The target was a translation initiation factor IF-2 N-terminal domain-containing protein.

Target sequence: MYAISTAAEILGVTPSALEAALERGETIATLTEACGLDLDHMTESLVNAEVPDIEALAMIAGFDSDEIAQFGAEVRQYVTSFIHDGEQAANRRFDGPVLAAA

Starting nanobody, numbered sequentially along the chain: QWQLVESGGGLVQAGGSLRLSCTASGFTSGPPLMGWYRQTAGNEREWVAFIFLTGSASYADSVKGRFTISRDNAKNTVYLQMNSLKPEDTAVYYCATFQLLYGPILSWGQGTPVTVSS

Predicted starting complex, target first:
Amino acid sequence: MYAISTAAEILGVTPSALEAALERGETIATLTEACGLDLDHMTESLVNAEVPDIEALAMIAGFDSDEIAQFGAEVRQYVTSFIHDGEQAANRRFDGPVLAAA
Amino acid sequence: QWQLVESGGGLVQAGGSLRLSCTASGFTSGPPLMGWYRQTAGNEREWVAFIFLTGSASYADSVKGRFTISRDNAKNTVYLQMNSLKPEDTAVYYCATFQLLYGPILSWGQGTPVTVSS
Repeated sequence: MYAISTAAEILGVTPSALEAALERGETIATLTEACGLDLDHMTESLVNAEVPDIEALAMIAGFDSDEIAQFGAEVRQYVTSFIHDGEQAANRRFDGPVLAAA
Repeated sequence: QWQLVESGGGLVQAGGSLRLSCTASGFTSGPPLMGWYRQTAGNEREWVAFIFLTGSASYADSVKGRFTISRDNAKNTVYLQMNSLKPEDTAVYYCATFQLLYGPILSWGQGTPVTVSS
């Protein structure tokens, strides 16, 4: 189950309705609080919807256990930023040119 | 729905350099997790370099110190700078990406061939 559909299910709305709200500038955090729902529960539910699947894909792609753990941790941070700040802000926080030290 | 277009491959002498590019399009949102794999004739695809969500990079031991992965936010493009090329780097290089939020999907491009002559 994907993060978007998981959030929509917890909020009691369709995925399309949730996506429309996010496009209007709502966040998962503001919607969760407005519905009187537990934000910690929402956060863990979305993390559990994303992290195991990305770790499985990384394993299939041939990454070792340390790299798989790093992927999982970074996905958790990204999902948390998405919940509080929305998709575009989360993308800007984790999206930038990187010149690795040669 | 995902389109990954690799470019920059070609024929180069040992000790030379090439820069590969991969442009991702058709994504609805978010920076994809992006990396490079390569395949020599008869072998499985092997991981080469990967850029993490934080922008940090990881490299296969065989390319450390010679290859550098980077990303351009404005163009949704990842680059692989390949220096000090060796004949054993001869392969088809594939760009790969992971989609988040709307479904974790691993996608591959069609590949760009690199030949390093001795």

All structures and outcomes described here were computed, and none was measured.

Relative to the starting design, Leu33Lys did not appreciably alter the predicted association with the target. In the binder's CDR1 loop, leucine had rested against target Ile54, whereas lysine found no lasting partner, suggesting that this contact was dispensable. The starting design remained the template, the best design so far and the basis for the next round.

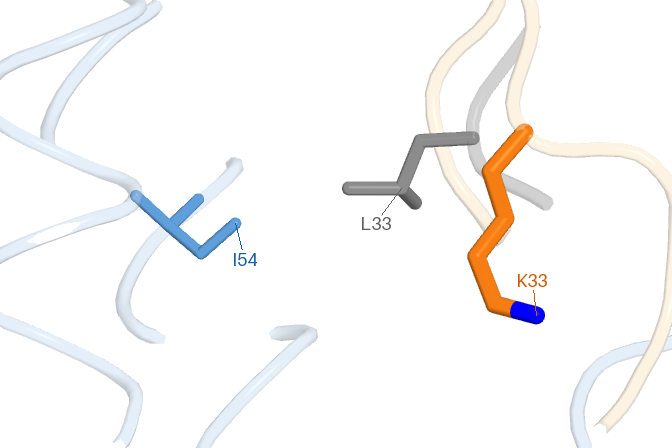
Leu33Lys beside target Ile54, with the old side chain gray, the new one orange and the target blue. These views use one predicted model apiece and draw its polar contacts as dashes; only those that persist from model to model count as bonds in the text.

Ser29Met, Thr54Ser, Ser58Leu and Leu100Val together amounted to a predicted upgrade to binding and were carried forward. Met29 in CDR1 traded a hydrogen bond to target Glu87 for packing against Tyr78 and Phe82. Leu58 in CDR2 likewise traded one to target Glu67 for packing against Phe63, Glu67 and Phe71. Ser54 still bonded to target Glu74, and Val100 in CDR3 kept leucine's partners while adding Glu50. Covering aromatic surface may have helped, though no change was tested alone.

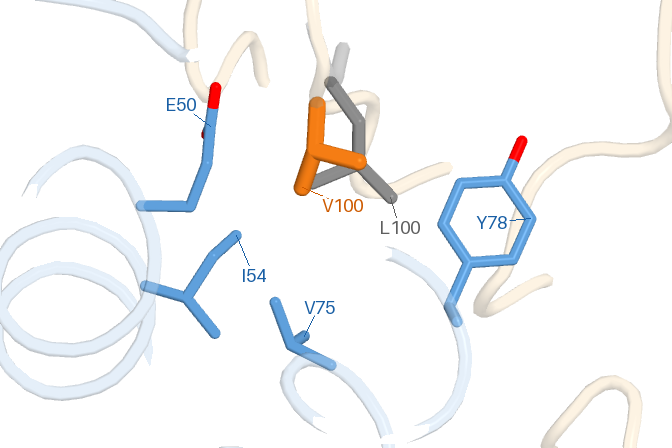
Leu100Val among target Glu50, Ile54, Val75 and Tyr78.

The CDR3 changes Leu101Ile, Tyr102Phe and Ile105Leu were jointly neutral for modelled binding and were not kept. Ile101 preserved backbone hydrogen bonds to target Ile4 and Glu50 but lost Ala3 and Tyr78. Phe102 added target Phe82, and Leu105 reached target Asp53, Ile54 and Leu57, so gains and losses may have cancelled.

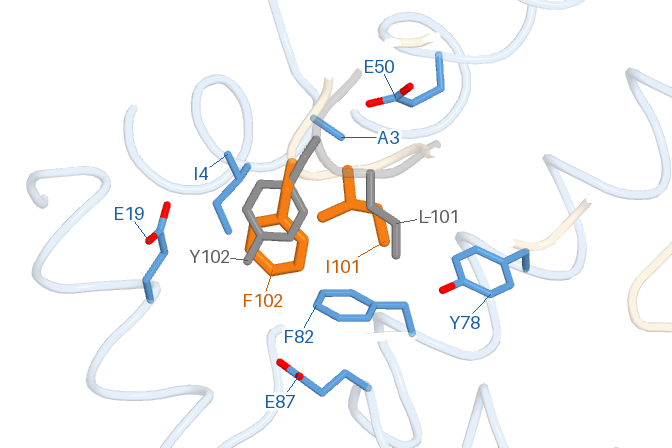
Leu101Ile and Tyr102Phe with target Ile4, Glu19, Glu50, Tyr78 and Phe82.

According to the structural model, Ser56Ile in CDR2 left binding essentially unaffected. Both side chains only grazed target Gln70 and Glu74, polar neighbours with little to offer a larger hydrophobic group. Serine stayed.

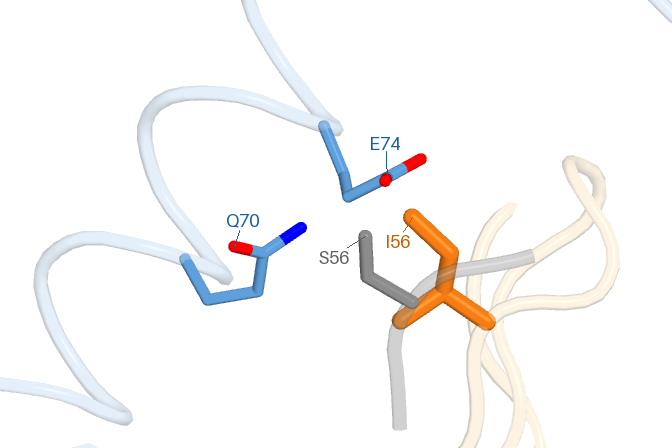
Ser56Ile near target Gln70 and Glu74.

Compared with the template, Thr28Ser, Gly30Pro, Val100Trp and Leu101Ile weakened the predicted association and were dropped. Binder Thr28 and Gly30 had hydrogen-bonded to target Glu87 and Tyr78, respectively, while Val100 nestled among target Glu50, Ile54, Val75 and Tyr78. The variant could not be placed reliably, so crowding by tryptophan or backbone strain from proline remained conjecture.

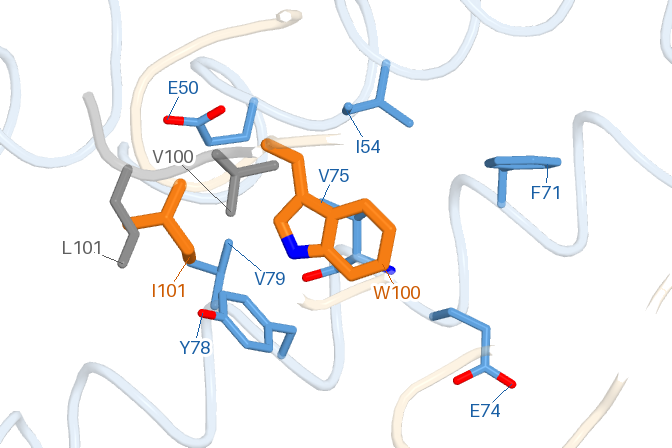
Leu101Ile and Val100Trp laid onto the template's pose, near target Glu50, Ile54, Val75 and Tyr78.

Gly30Ser came out as an upgrade to computed binding and entered the template. This CDR1 position kept its backbone hydrogen bond to target Tyr78, and the new hydroxyl reached the backbone of target Ala90. That bond plausibly outweighed the one lost between binder Thr28 and target Glu87.

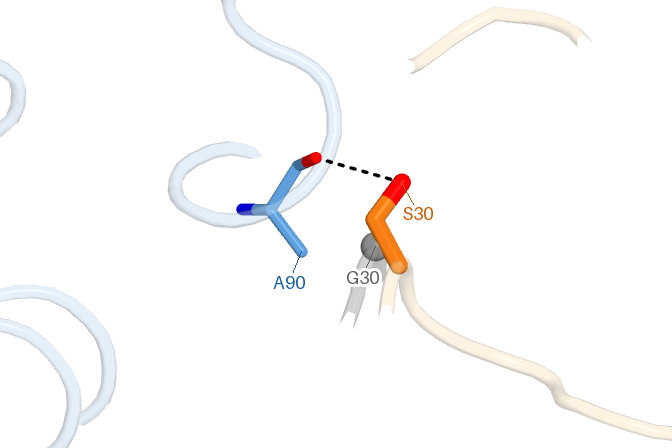
Gly30Ser beside target Ala90.

Tyr102Leu was predicted to be unfavorable for binding and was set aside. Tyrosine had lain against target Ile4 and Glu19, but the shorter leucine reached only Ile4. Binder Ser30 also lost its backbone bond to target Tyr78, and either loss could have contributed.

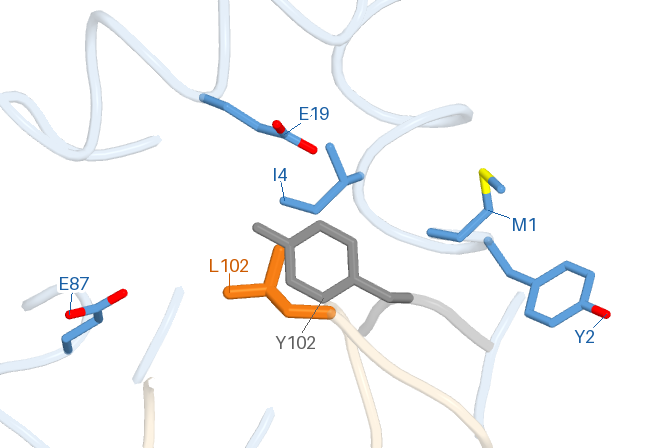
Tyr102Leu near target Tyr2, Ile4, Glu19 and Glu87.

In the model, Pro32Met, Phe52Lys, Phe98Val and Ile105Tyr sharply decreased binding, so the template stood. Phe98 in CDR3 had pressed against target Ile54, Leu57 and Phe71, whereas valine merely brushed the first two. Lys52 in CDR2 gave up target Gln70 but formed a salt bridge with Glu74. Met32 added target Phe71, and Tyr105 bonded to the target backbone at Met1 and Ala49. These gains apparently could not replace two aromatic rings, although the round isolated neither.

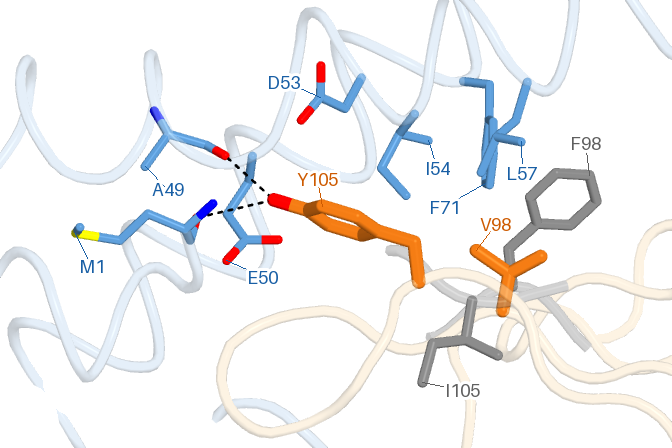
Ile105Tyr and Phe98Val with target Met1, Ala49, Ile54, Leu57 and Phe71.

Against the same template, Pro32Tyr with Tyr102Asp greatly weakened the predicted association and was discarded. Pro32 had touched target Tyr78, and Tyr102 target Ile4 and Glu19, but no dependable arrangement emerged for their replacements. Aspartate might have been repelled by Glu19, or tyrosine might have fitted poorly at position 32.

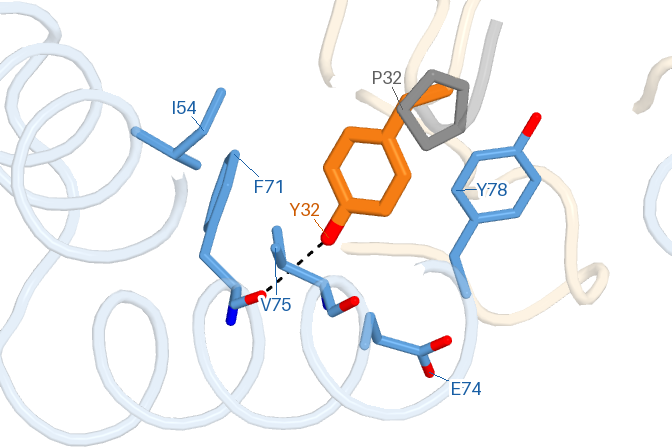
Pro32Tyr with target Ile54, Phe71, Glu74, Val75 and Tyr78.

Met29Tyr alone was a predicted downgrade to binding and was not adopted. The ring kept target Phe82 and Glu87 and added Asn91, but gave up methionine's contacts with Tyr78 and Ala90. The flexible chain perhaps fitted better in this template.

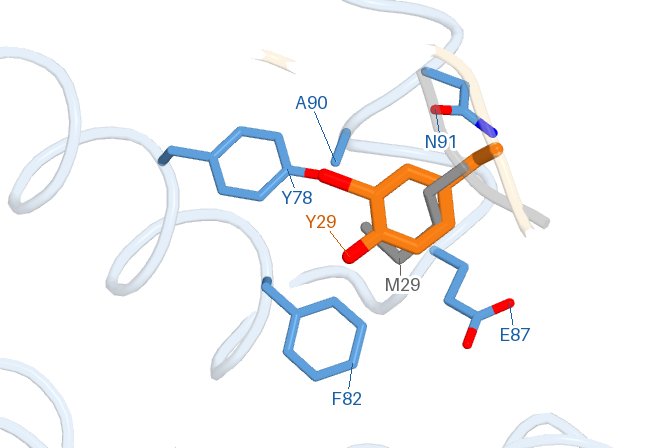
Met29Tyr among target Tyr78, Phe82, Glu87, Ala90 and Asn91.

Met29Tyr combined with Ser56Asn and Pro104Ala was favorable for modelled binding, and all three joined the template. Asn56 hydrogen-bonded to target Glu74, which serine had only skimmed, and Ala104 in CDR3 touched target Ile54 as well as Asp53. Binder Ser30 and Tyr102 gained hydrogen bonds to target Asn91 and Glu19, respectively. Tyr29 again lacked the contacts with target Tyr78 and Ala90, so the benefit probably depended on its companions.

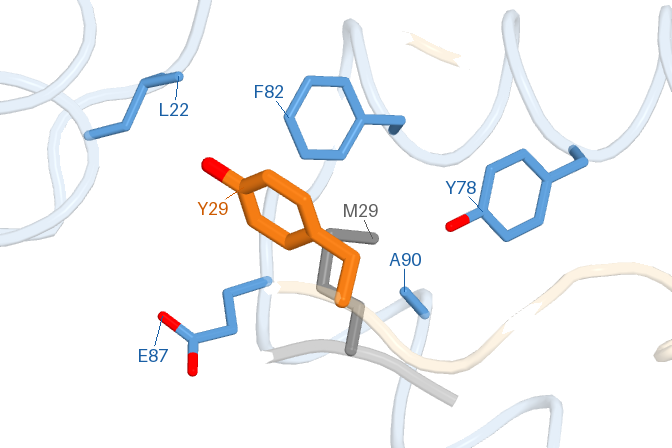
Met29Tyr with target Leu22, Tyr78, Phe82, Glu87 and Ala90.

By the model's account, Pro32Phe with Tyr102Leu increased binding, and both were retained. Where proline in CDR1 had met only target Tyr78, phenylalanine spanned Ile54, Phe71, Glu74, Val75 and Tyr78. Position 102 again lost target Glu19, which now bonded to binder Tyr29. Since Tyr102Leu alone had hurt an earlier template, filling this largely hydrophobic patch was the likelier source of the gain.

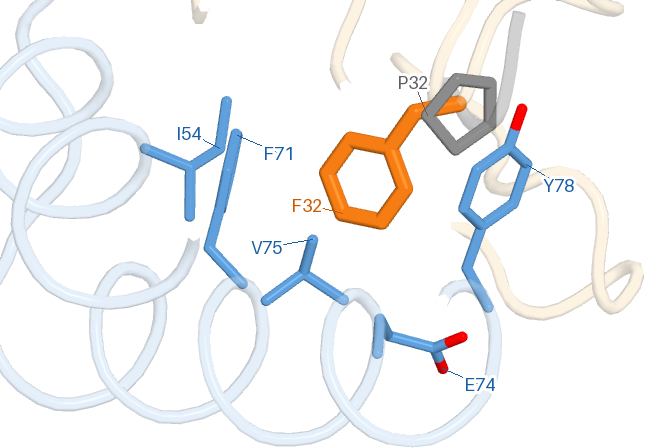
Pro32Phe among target Ile54, Phe71, Glu74, Val75 and Tyr78.

Relative to that template, Phe32Leu and Phe52Gln greatly weakened the computed association and were rejected. Leu32 no longer reached target Ile54 or Phe71, and Gln52 lost target Gln70 and Phe71. The binder shifted and shed hydrogen bonds elsewhere, suggesting that one or both rings had helped to seat it.

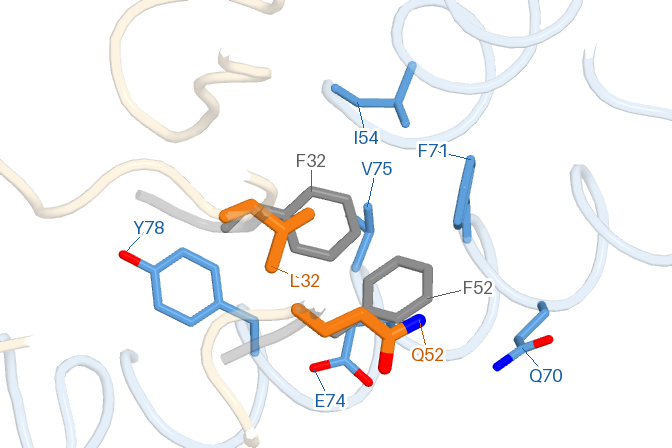
Phe32Leu and Phe52Gln with target Ile54, Gln70, Phe71, Glu74 and Tyr78.

Leu53Ile in CDR2 was a neutral change for predicted binding, and leucine stayed. Isoleucine kept target Tyr78 and added Ala90, but the binder moved and its Phe32 lost target Phe71, possibly an even trade.

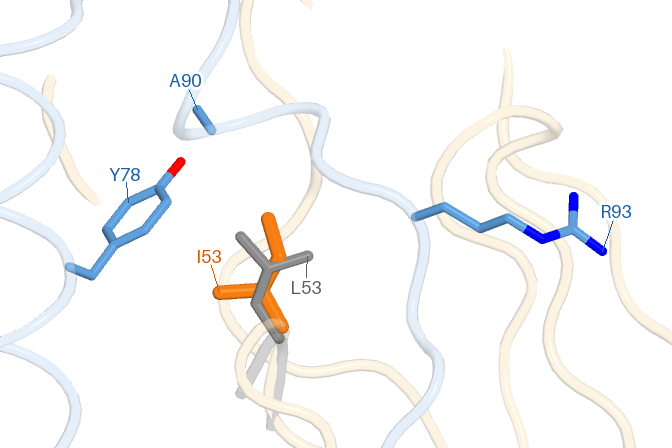
Leu53Ile near target Tyr78, Ala90 and Arg93.

Ile105Thr in CDR3 was computed to be favorable for binding and became part of the template. Isoleucine and the smaller, more polar threonine both made only glancing contact with target Leu57. The binder shifted, but the contacts did not explain the gain.

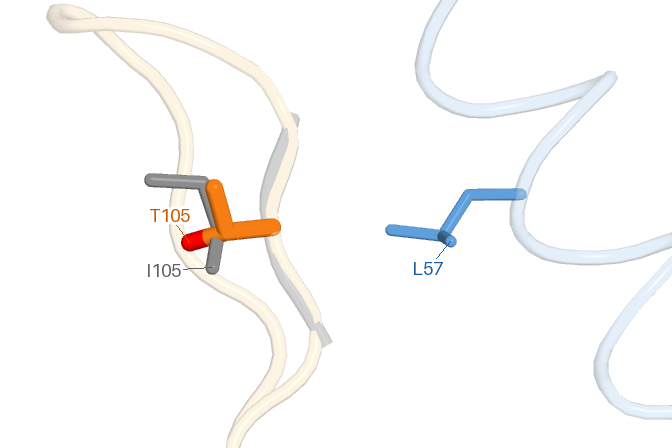
Ile105Thr beside target Leu57.

As modelled, Leu33Ala with Leu102Thr left binding about the same, and neither was kept. Ala33 let go of target Phe71, and Thr102 loosened the contact with target Ile4. Binder Tyr29 lost its bond to target Glu19, while binder Leu58 gained target Gln70. Neither replaced leucine appeared essential.

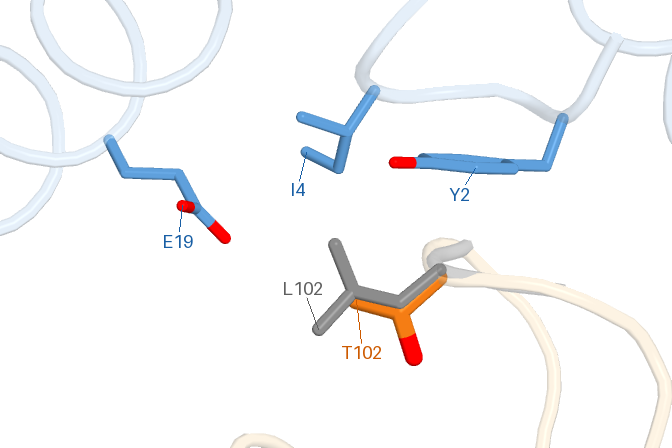
Leu102Thr near target Tyr2, Ile4 and Glu19.

Set against the template, Phe50Met, Asn56Tyr, Leu102Asn and Gly103Trp severely weakened the predicted association and were abandoned. In CDR2, Met50 scarcely reached target Phe63, where phenylalanine had packed, and Tyr56 exchanged the hydrogen bond to target Glu74 for contact with Gln70. Asn102 still touched target Ile4, while bulky Trp103 found no stable partner. The binder also moved, stripping contacts from its Tyr29, so no single change could be blamed.

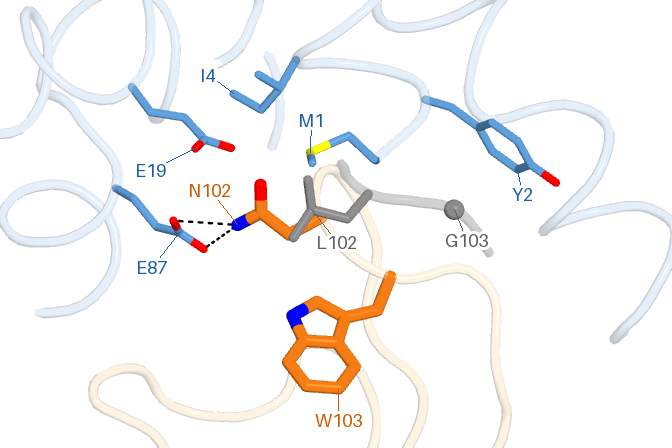
Leu102Asn and Gly103Trp near target Met1, Tyr2, Ile4, Glu19 and Glu87.

The best design overall was the template that emerged from the Ile105Thr round, with a confidently modelled interface and far better predicted binding than the start. It carried Ser29Tyr, Gly30Ser, Pro32Phe, Thr54Ser, Ser56Asn, Ser58Leu, Leu100Val, Tyr102Leu, Pro104Ala and Ile105Thr.

Final sequence: QWQLVESGGGLVQAGGSLRLSCTASGFTYSPFLMGWYRQTAGNEREWVAFIFLSGNALYADSVKGRFTISRDNAKNTVYLQMNSLKPEDTAVYYCATFQVLLGATLSWGQGTPVTVSS

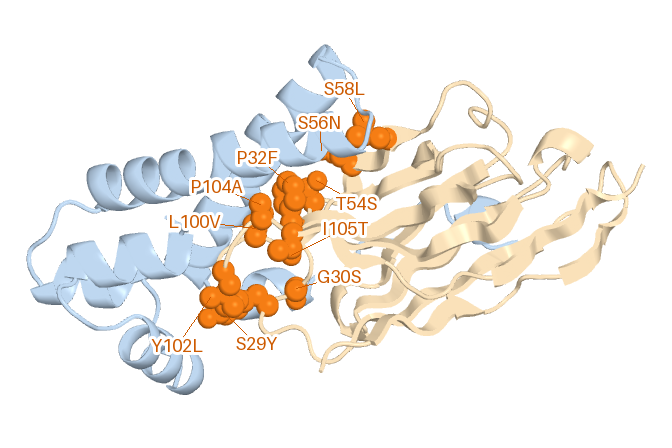
The whole final complex, with the target pale blue, the binder pale orange and side chains that differ from the start as orange spheres.

The predictions favored a binder that covered the target's hydrophobic surface around Ile54, Phe63, Phe71, Val75 and Tyr78. Phenylalanines at binder positions 32, 50, 52 and 98 carried this interface, supported by aliphatic side chains at 58, 100 and 101, with the backbone of 101 bonded to target Ile4 and Glu50. Around them, the preferred design placed small hydrogen-bonding residues at 30, facing target Glu87, and at 54 and 56, facing target Glu74. It also had a large side chain at 29 against target Phe82, and compact ones at 104 and 105.

The predictions argued against combinations that removed the central rings, put tryptophan at 100 or 103, or paired tyrosine at 32 with aspartate at 102. They favored binder Tyr29 and Leu102 only alongside other changes, so a change that fared poorly alone could still be worth testing in a new setting.